The binder in this run covered a helical face of an HPt domain-containing protein from Rhodobacterales, a surface mixing nonpolar side chains with acidic and basic ones.

Target sequence: MAPVERPAMNTAQIETLCCDLGPNAAEDVVCRAMEELAQRLCIIQRQASAGPQEDMHKGLKALAAIADQIGLCTLSRVAHDVMTCIEYGDRVAEAATLARLTRTGERSLTELWDISAFSL

Starting binder, a 72-residue minibinder: MRRRRREILERLKKLMEEDEEEIERFREEIEEAKRGGDGPDIDEYIEEVDALMQHYQILERIYNKLAKRLHK

A model of the two together, with the target as the first chain:
Amino acid sequence: MAPVERPAMNTAQIETLCCDLGPNAAEDVVCRAMEELAQRLCIIQRQASAGPQEDMHKGLKALAAIADQIGLCTLSRVAHDVMTCIEYGDRVAEAATLARLTRTGERSLTELWDISAFSL
Amino acid sequence: MRRRRREILERLKKLMEEDEEEIERFREEIEEAKRGGDGPDIDEYIEEVDALMQHYQILERIYNKLAKRLHK
């Protein structure tokens, strides 16, 4: 039985940010990252339809870096999977994995939003 | 914190409004091309509208999911 993928927050990464920066600054970083992730998810989808693959790959790399910074490990992994599909030229796998990226990104943003609601 | 969440939602809404404006502009271009009776560029405009519609739908899903979780 394969485990069902769950959008996983690495809460240790959020705790590290709070320890390193203080809770107010960490909140600022997380909120800015949420705005950036939402925008990049949409731009990447548009680039997949009409834009150059080089811009899409660069956007995915940036998205993965932001996701790693705030502990969205599953989202980062799926973003790297899309990059791999682009590098191999496998457009069928790319389309399927991009749909997975979008679903994972939306769930990750929702989970991060819920966690930031518990911040005092 | 709630102010920041409202700011995130406002930015998403502005992006959606920009998409709506761009979609409307492309739709007007399509209608003008149809009136001209010669529109080899119509397919390109339709592709742009489809991409913008997909972009809008992703923003809308994110906005609606997050707005439901705003505790106010």
């Amino acid at each position: 039985m394969a485990p069902v993928e769950r959008p996983a927050m690495n809460t240790a990464q959020i705790e590290t940010l709070c320890c390193d920066l203080g809770p107010n600054a960490a909140e600022d970083v997380v909120c800015r990252a949420m705005e950036e992730l939402a925008q990049r998810l949409c731009i990447i989808q548009r680039q997949a339809s009409a834009g150059p693959q080089e811009d899409m790959h660069k956007g995915l790399k940036a998205l993965a870096a932001i996701a790693d910074q705030i502990g969205l490990c599953t989202l980062s992994r799926v973003a790297h999977d899309v990059m791999t599909c682009i590098e191999y030229g496998d457009r069928v796998a790319e389309a399927a994995t991009l749909a997975r990226l979008t679903r994972t990104g939306e769930r990750s943003l929702t989970e991060l939003w819920d966690i930031s609601a518990f911040s005092l | 914190m709630r102010r920041r969440r409202r700011e995130i939602l406002e930015r998403l809404k502005k992006l959606m409004e920009e998409d709506e404006e761009e979609i409307e502009r492309f739709r007007e271009e399509i209608e003008e091309a149809k009136r001209g009776g010669d529109g080899p560029d119509i397919d390109e405009y339709i592709e742009e509208v489809d991409a913008l519609m997909q972009h809008y739908q992703i923003l809308e899903r994110i906005y609606n999911k997050l707005a439901k979780r705003l505790h106010k």

All structures and outcomes here were computed, and none was tested experimentally. Each variant was built from and compared with the parent, the best binder up to that point.

## Variant 1: position 5

Arg5→Trp altered the binder's first helix. The starting design had no reliable pose, so its residues had no assignable contacts. Here the substitution lowered predicted binding. The pose remained uncertain, leaving no structural explanation.

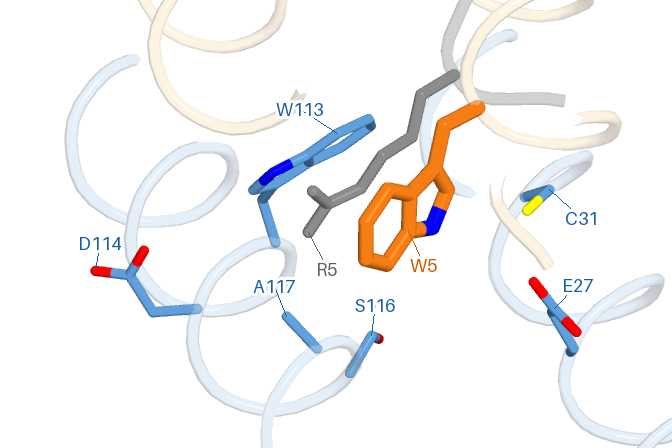
Arg5→Trp near target Glu27, Trp113 and Ala117, with the old side chain gray, the new one orange and target residues blue. Each close-up shows one of several predicted models, with close polar atoms joined by dashes; the text goes by what most predictions agree on, which may be fewer bonds.

## Variant 2: positions 66 and 70

Leu66→Asn and Leu70→Val made the second helix less hydrophobic. This binder was a weaker predicted hit than the parent. It also lacked a dependable pose, and the substitutions' effects could not be separated.

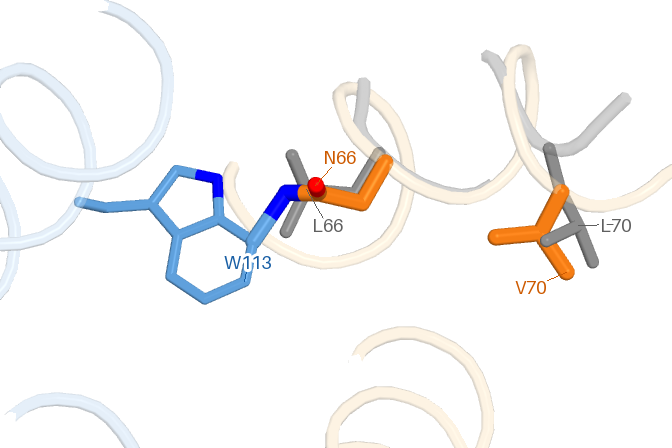
Leu66→Asn and Leu70→Val with target Trp113, the old binder overlaid on the new pose.

## Variant 3: positions 9 and 66

Leu9→Ala shortened a side chain in the first helix, and Leu66→Tyr put a phenol ring on the second. The pair was expected to lower affinity. Again, no trustworthy interface emerged to explain why.

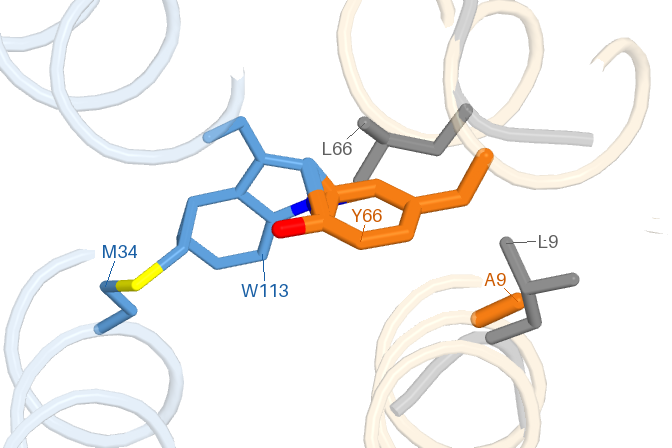
Leu9→Ala and Leu66→Tyr with target Met34 and Trp113, the old binder overlaid on the new pose.

## Variant 4: position 48

Glu48→Trp exchanged an acid in the second helix for a large aromatic. It appeared detrimental to modelled binding. The binder's placement stayed unresolved, and the starting design remained the parent.

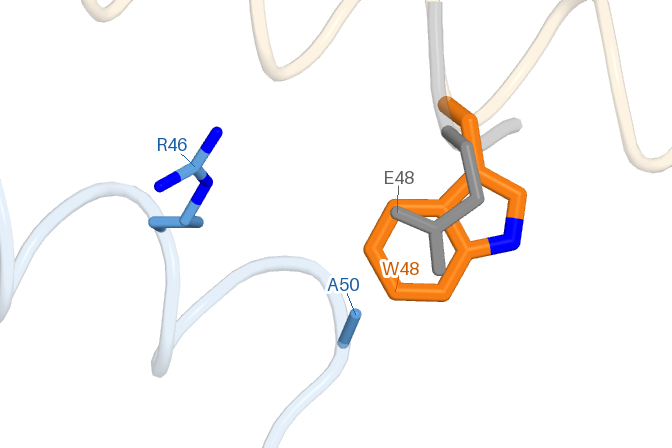
Glu48→Trp with target Arg46 and Ala50.

## Variant 5: positions 5 and 22

Arg5→Asn and Glu22→Asp shortened polar side chains in the first helix. This sequence was predicted to bind more loosely. Without a credible pose, the cause was unclear.

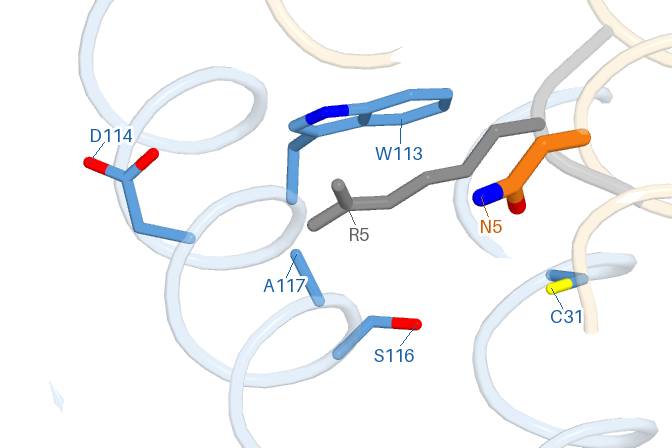
Arg5→Asn with target Cys31, Trp113, Asp114, Ser116 and Ala117.

## Variant 6: positions 47 and 66

Glu47→Lys reversed a charge and Leu66→Phe added a ring, both in the second helix. Predicted affinity improved, and this variant became the parent.

A defined pose appeared, with Phe66 against target Leu109 and Trp113, while Lys47 made no consistent contact. An aromatic ring plausibly suited that nonpolar patch, although tyrosine had not helped alongside Leu9→Ala, and the charge reversal may also have contributed.

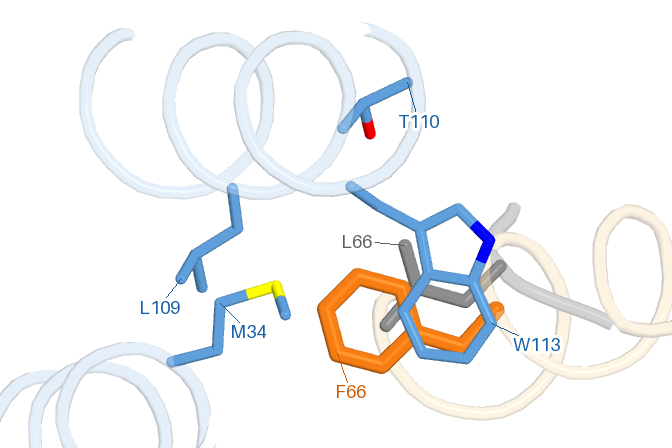
Leu66→Phe with target Met34, Leu109, Thr110 and Trp113.

## Variant 7: positions 5 and 55

Arg5→Leu was paired with His55→Gln. Arg5 had rested on target Trp113 and Ala117, hydrogen bonding to Ser116 and the Trp113 backbone; His55 had lain against target Cys42 and Arg46. Here the substitutions lowered predicted binding.

Both new residues kept the packing, but leucine's side chain could not form hydrogen bonds, a possible cost. Binder Met1 reached target Ser116, while binder Arg61 and Arg69 lost packing against target Glu106 and Asp114, respectively.

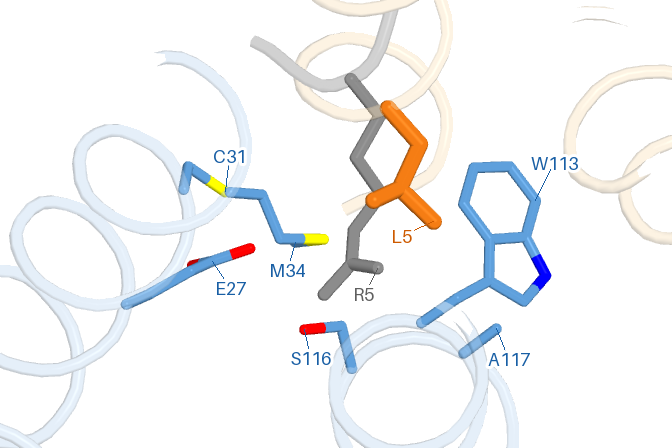
Arg5→Leu with target Glu27, Trp113, Ser116 and Ala117.

## Variant 8: position 62

Ile62→Met replaced a residue nestled against target Ala38, Glu106 and Leu109. This binder was a far weaker predicted hit, and was dropped. It no longer had a reliable pose, suggesting that the site needed isoleucine's compact, branched shape and that hydrophobicity alone was insufficient.

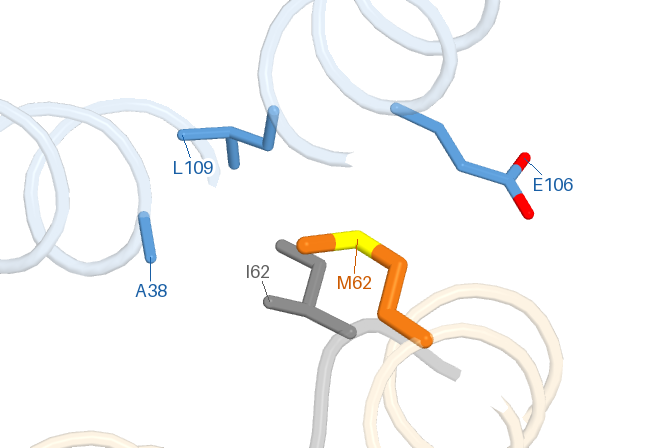
Ile62→Met with target Ala38, Glu106 and Leu109.

## Variant 9: position 51

Ala51→Gly removed a methyl group that had only grazed target Arg46, Ser49 and Ala50. The substitution was expected to raise affinity greatly, and was carried forward.

Gly51 brushed the same residues, and binder Arg5 lost its hydrogen bond to the target Trp113 backbone, so the contacts did not explain the gain. Less bulk may have let the helix settle more comfortably.

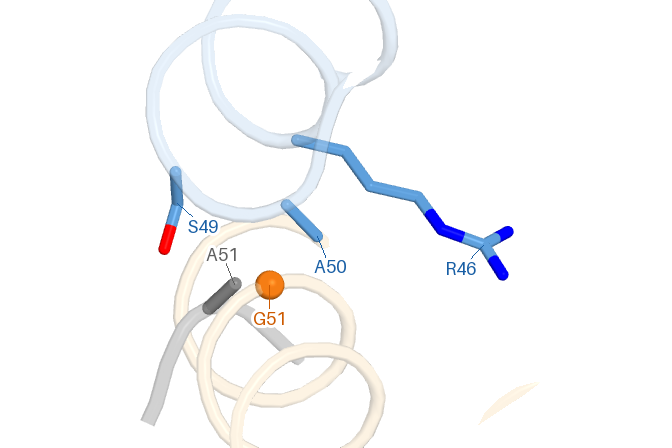
Ala51→Gly with target Arg46, Ser49 and Ala50.

## Variant 10: positions 22 and 59

Glu22→Ala removed a salt-bridge partner of target Arg46, and Leu59→Gln replaced a residue resting on target Cys42. Together they appeared highly detrimental to modelled binding.

Ala22 made no lasting contact, Gln59 still met Cys42, and binder Gln54 lost its hydrogen bond to target Ser49. The missing charge pair or the polar amide on a nonpolar spot could each have been responsible.

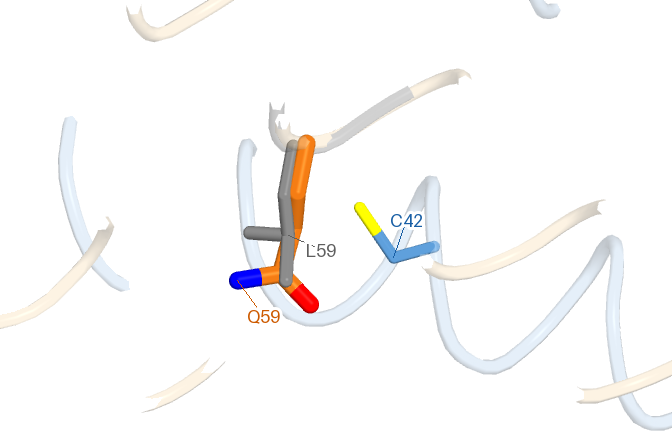
Leu59→Gln with target Cys42.

## Variant 11: positions 4 and 51

Arg4→Tyr was combined with Gly51→Met. Arg4 had lain along target Glu27, Asp28 and Cys31, forming a salt bridge with Asp28; Gly51 had skimmed target Arg46, Ser49 and Ala50. This sequence was predicted to bind far more loosely.

The pose became uncertain. Crowding at position 51 would fit the earlier preference for glycine, but losing Arg4's charge was also a plausible cause.

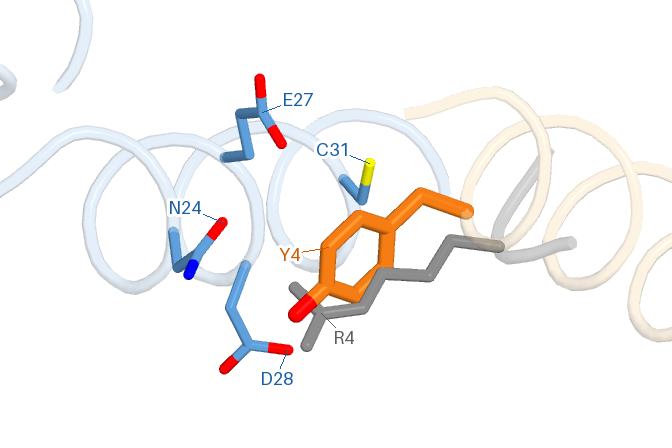
Arg4→Tyr with target Asn24, Glu27, Asp28 and Cys31.

## Variant 12: positions 8 and 66

Ile8→Val trimmed a residue touching target Cys31 and Glu35, and Phe66→Leu removed the ring from target Leu109, Thr110 and Trp113. Predicted affinity fell far below the parent's.

Val8 kept its partners and also reached Trp113. Leu66 packed only on Trp113, with a backbone hydrogen bond to it. Despite new contacts from binder Arg5, Leu9 and Arg11, poorer coverage of the nonpolar patch probably hurt.

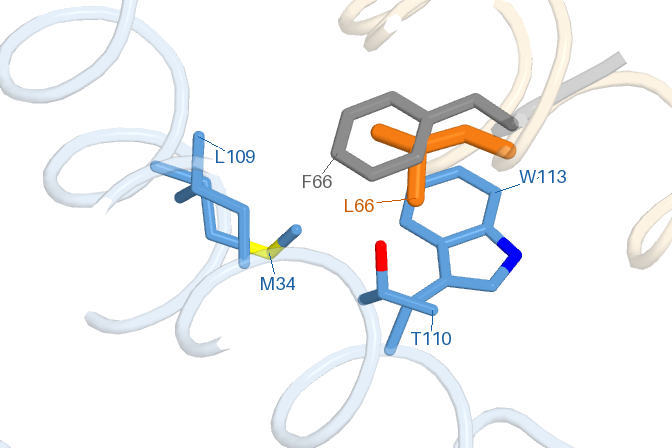
Phe66→Leu with target Met34, Leu109, Thr110 and Trp113.

## Variant 13: positions 8 and 70

Ile8→Val, at target Cys31 and Glu35, was now paired with Leu70→Phe, where leucine had touched target Trp113. Here the substitutions raised predicted binding, and both entered the parent.

Each kept its partners. Binder Phe66 also reached target Met34 and Arg5 regained its bond to the Trp113 backbone, although binder Lys65 lost a salt bridge with target Glu106. Aromatic packing on Trp113 may have helped, but neither substitution was tried alone. Valine's presence here pointed to Phe66→Leu as the previous variant's likelier liability.

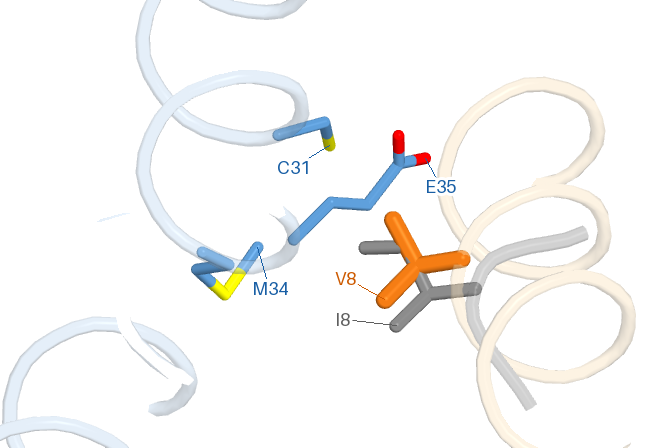
Ile8→Val with target Cys31, Met34 and Glu35.

## Variant 14: positions 48 and 55

Glu48→Gln neutralized a salt-bridge partner of target Arg46, and His55→Arg replaced the ring against target Cys42 and Arg46. This binder was a far weaker predicted hit.

Gln48 hydrogen bonded to Arg46 and the target Ala50 backbone, while Arg55 kept Cys42 but brought positive charge close to Arg46. Lost attraction and added repulsion probably compounded each other.

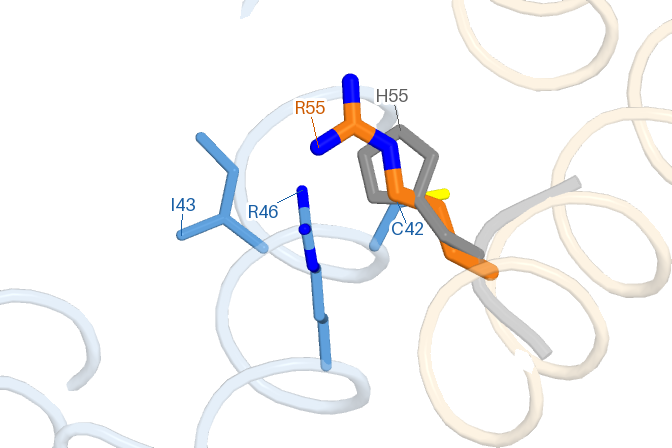
His55→Arg with target Cys42, Ile43 and Arg46.

## Variant 15: positions 4 and 55

Arg4→Lys, at target Glu27, Asp28 and Cys31, accompanied His55→Arg, at target Cys42 and Arg46. The pair was expected to lower affinity sharply.

Lys4 preserved the Asp28 salt bridge but lost Cys31, and binder Gln54 lost a hydrogen bond to target Gln45. Arg55 again sat near Arg46, suggesting repulsion even with binder Glu48 intact.

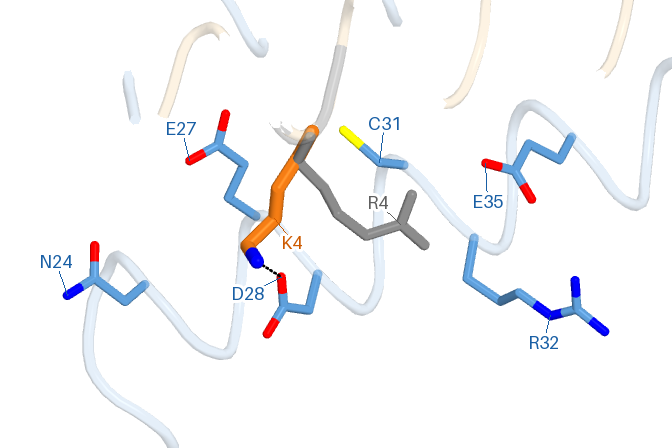
Arg4→Lys with target Asn24, Glu27, Asp28, Cys31, Arg32 and Glu35.

## Variant 16: positions 55 and 65

His55→Arg, at target Cys42 and Arg46, was combined with Lys65→Asn, where lysine had leaned on target Thr110. These appeared strongly detrimental to modelled binding.

Asn65 hardly reached Thr110, and Arg55 kept both partners but placed like charges together. Every variant with Arg55 had fared far worse, implicating that repulsion, although the substitution was never isolated.

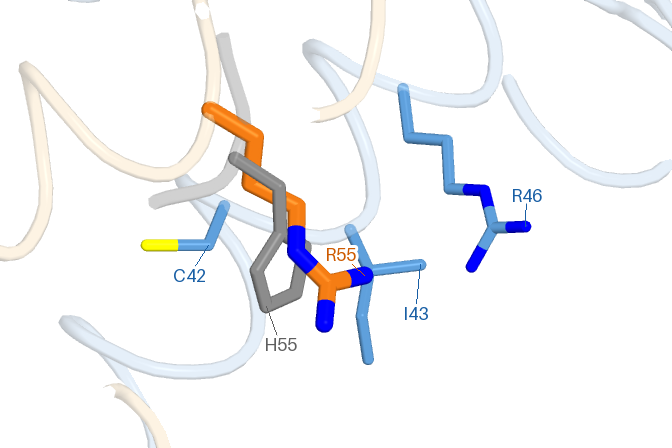
His55→Arg with target Cys42, Ile43 and Arg46.

## The resulting binder

Variant 13 was the best overall, carrying Ile8→Val, Glu47→Lys, Ala51→Gly, Leu66→Phe and Leu70→Phe. Its interface was confidently modelled, and its predicted binding far exceeded the starting design's.

Final sequence: MRRRRREVLERLKKLMEEDEEEIERFREEIEEAKRGGDGPDIDEYIKEVDGLMQHYQILERIYNKFAKRFHK

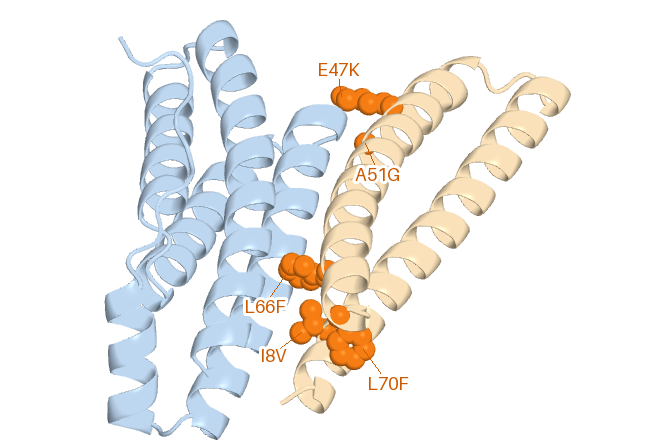
The final complex, with the target pale blue, the binder pale orange and side chains differing from the start as orange spheres.

## What the target wanted

The predictions favored nonpolar packing flanked by complementary charges. Binder Phe66 covered target Met34, Leu109 and Trp113, with Phe70 also on Trp113. Branched Ile62 fitted against target Ala38 and Leu109, Ile58 and Leu59 met target Cys42, and Val8 met target Cys31. Glycine was preferred at binder position 51.

Around this core, binder Arg4, Arg5, Arg61 and Arg69 paired with target Asp28, Glu27, Glu106 and Asp114, respectively. Target Arg46 was served by binder Glu22 and Glu48, with His55 alongside, while binder Gln54 hydrogen bonded to target Gln45 and Ser49.

The predictions argued most directly against methionine at binder position 62. Paired substitutions also cautioned against arginine at 55, bulk at 51, losing the ring at 66, and removing the charges that faced target Arg46 and Asp28.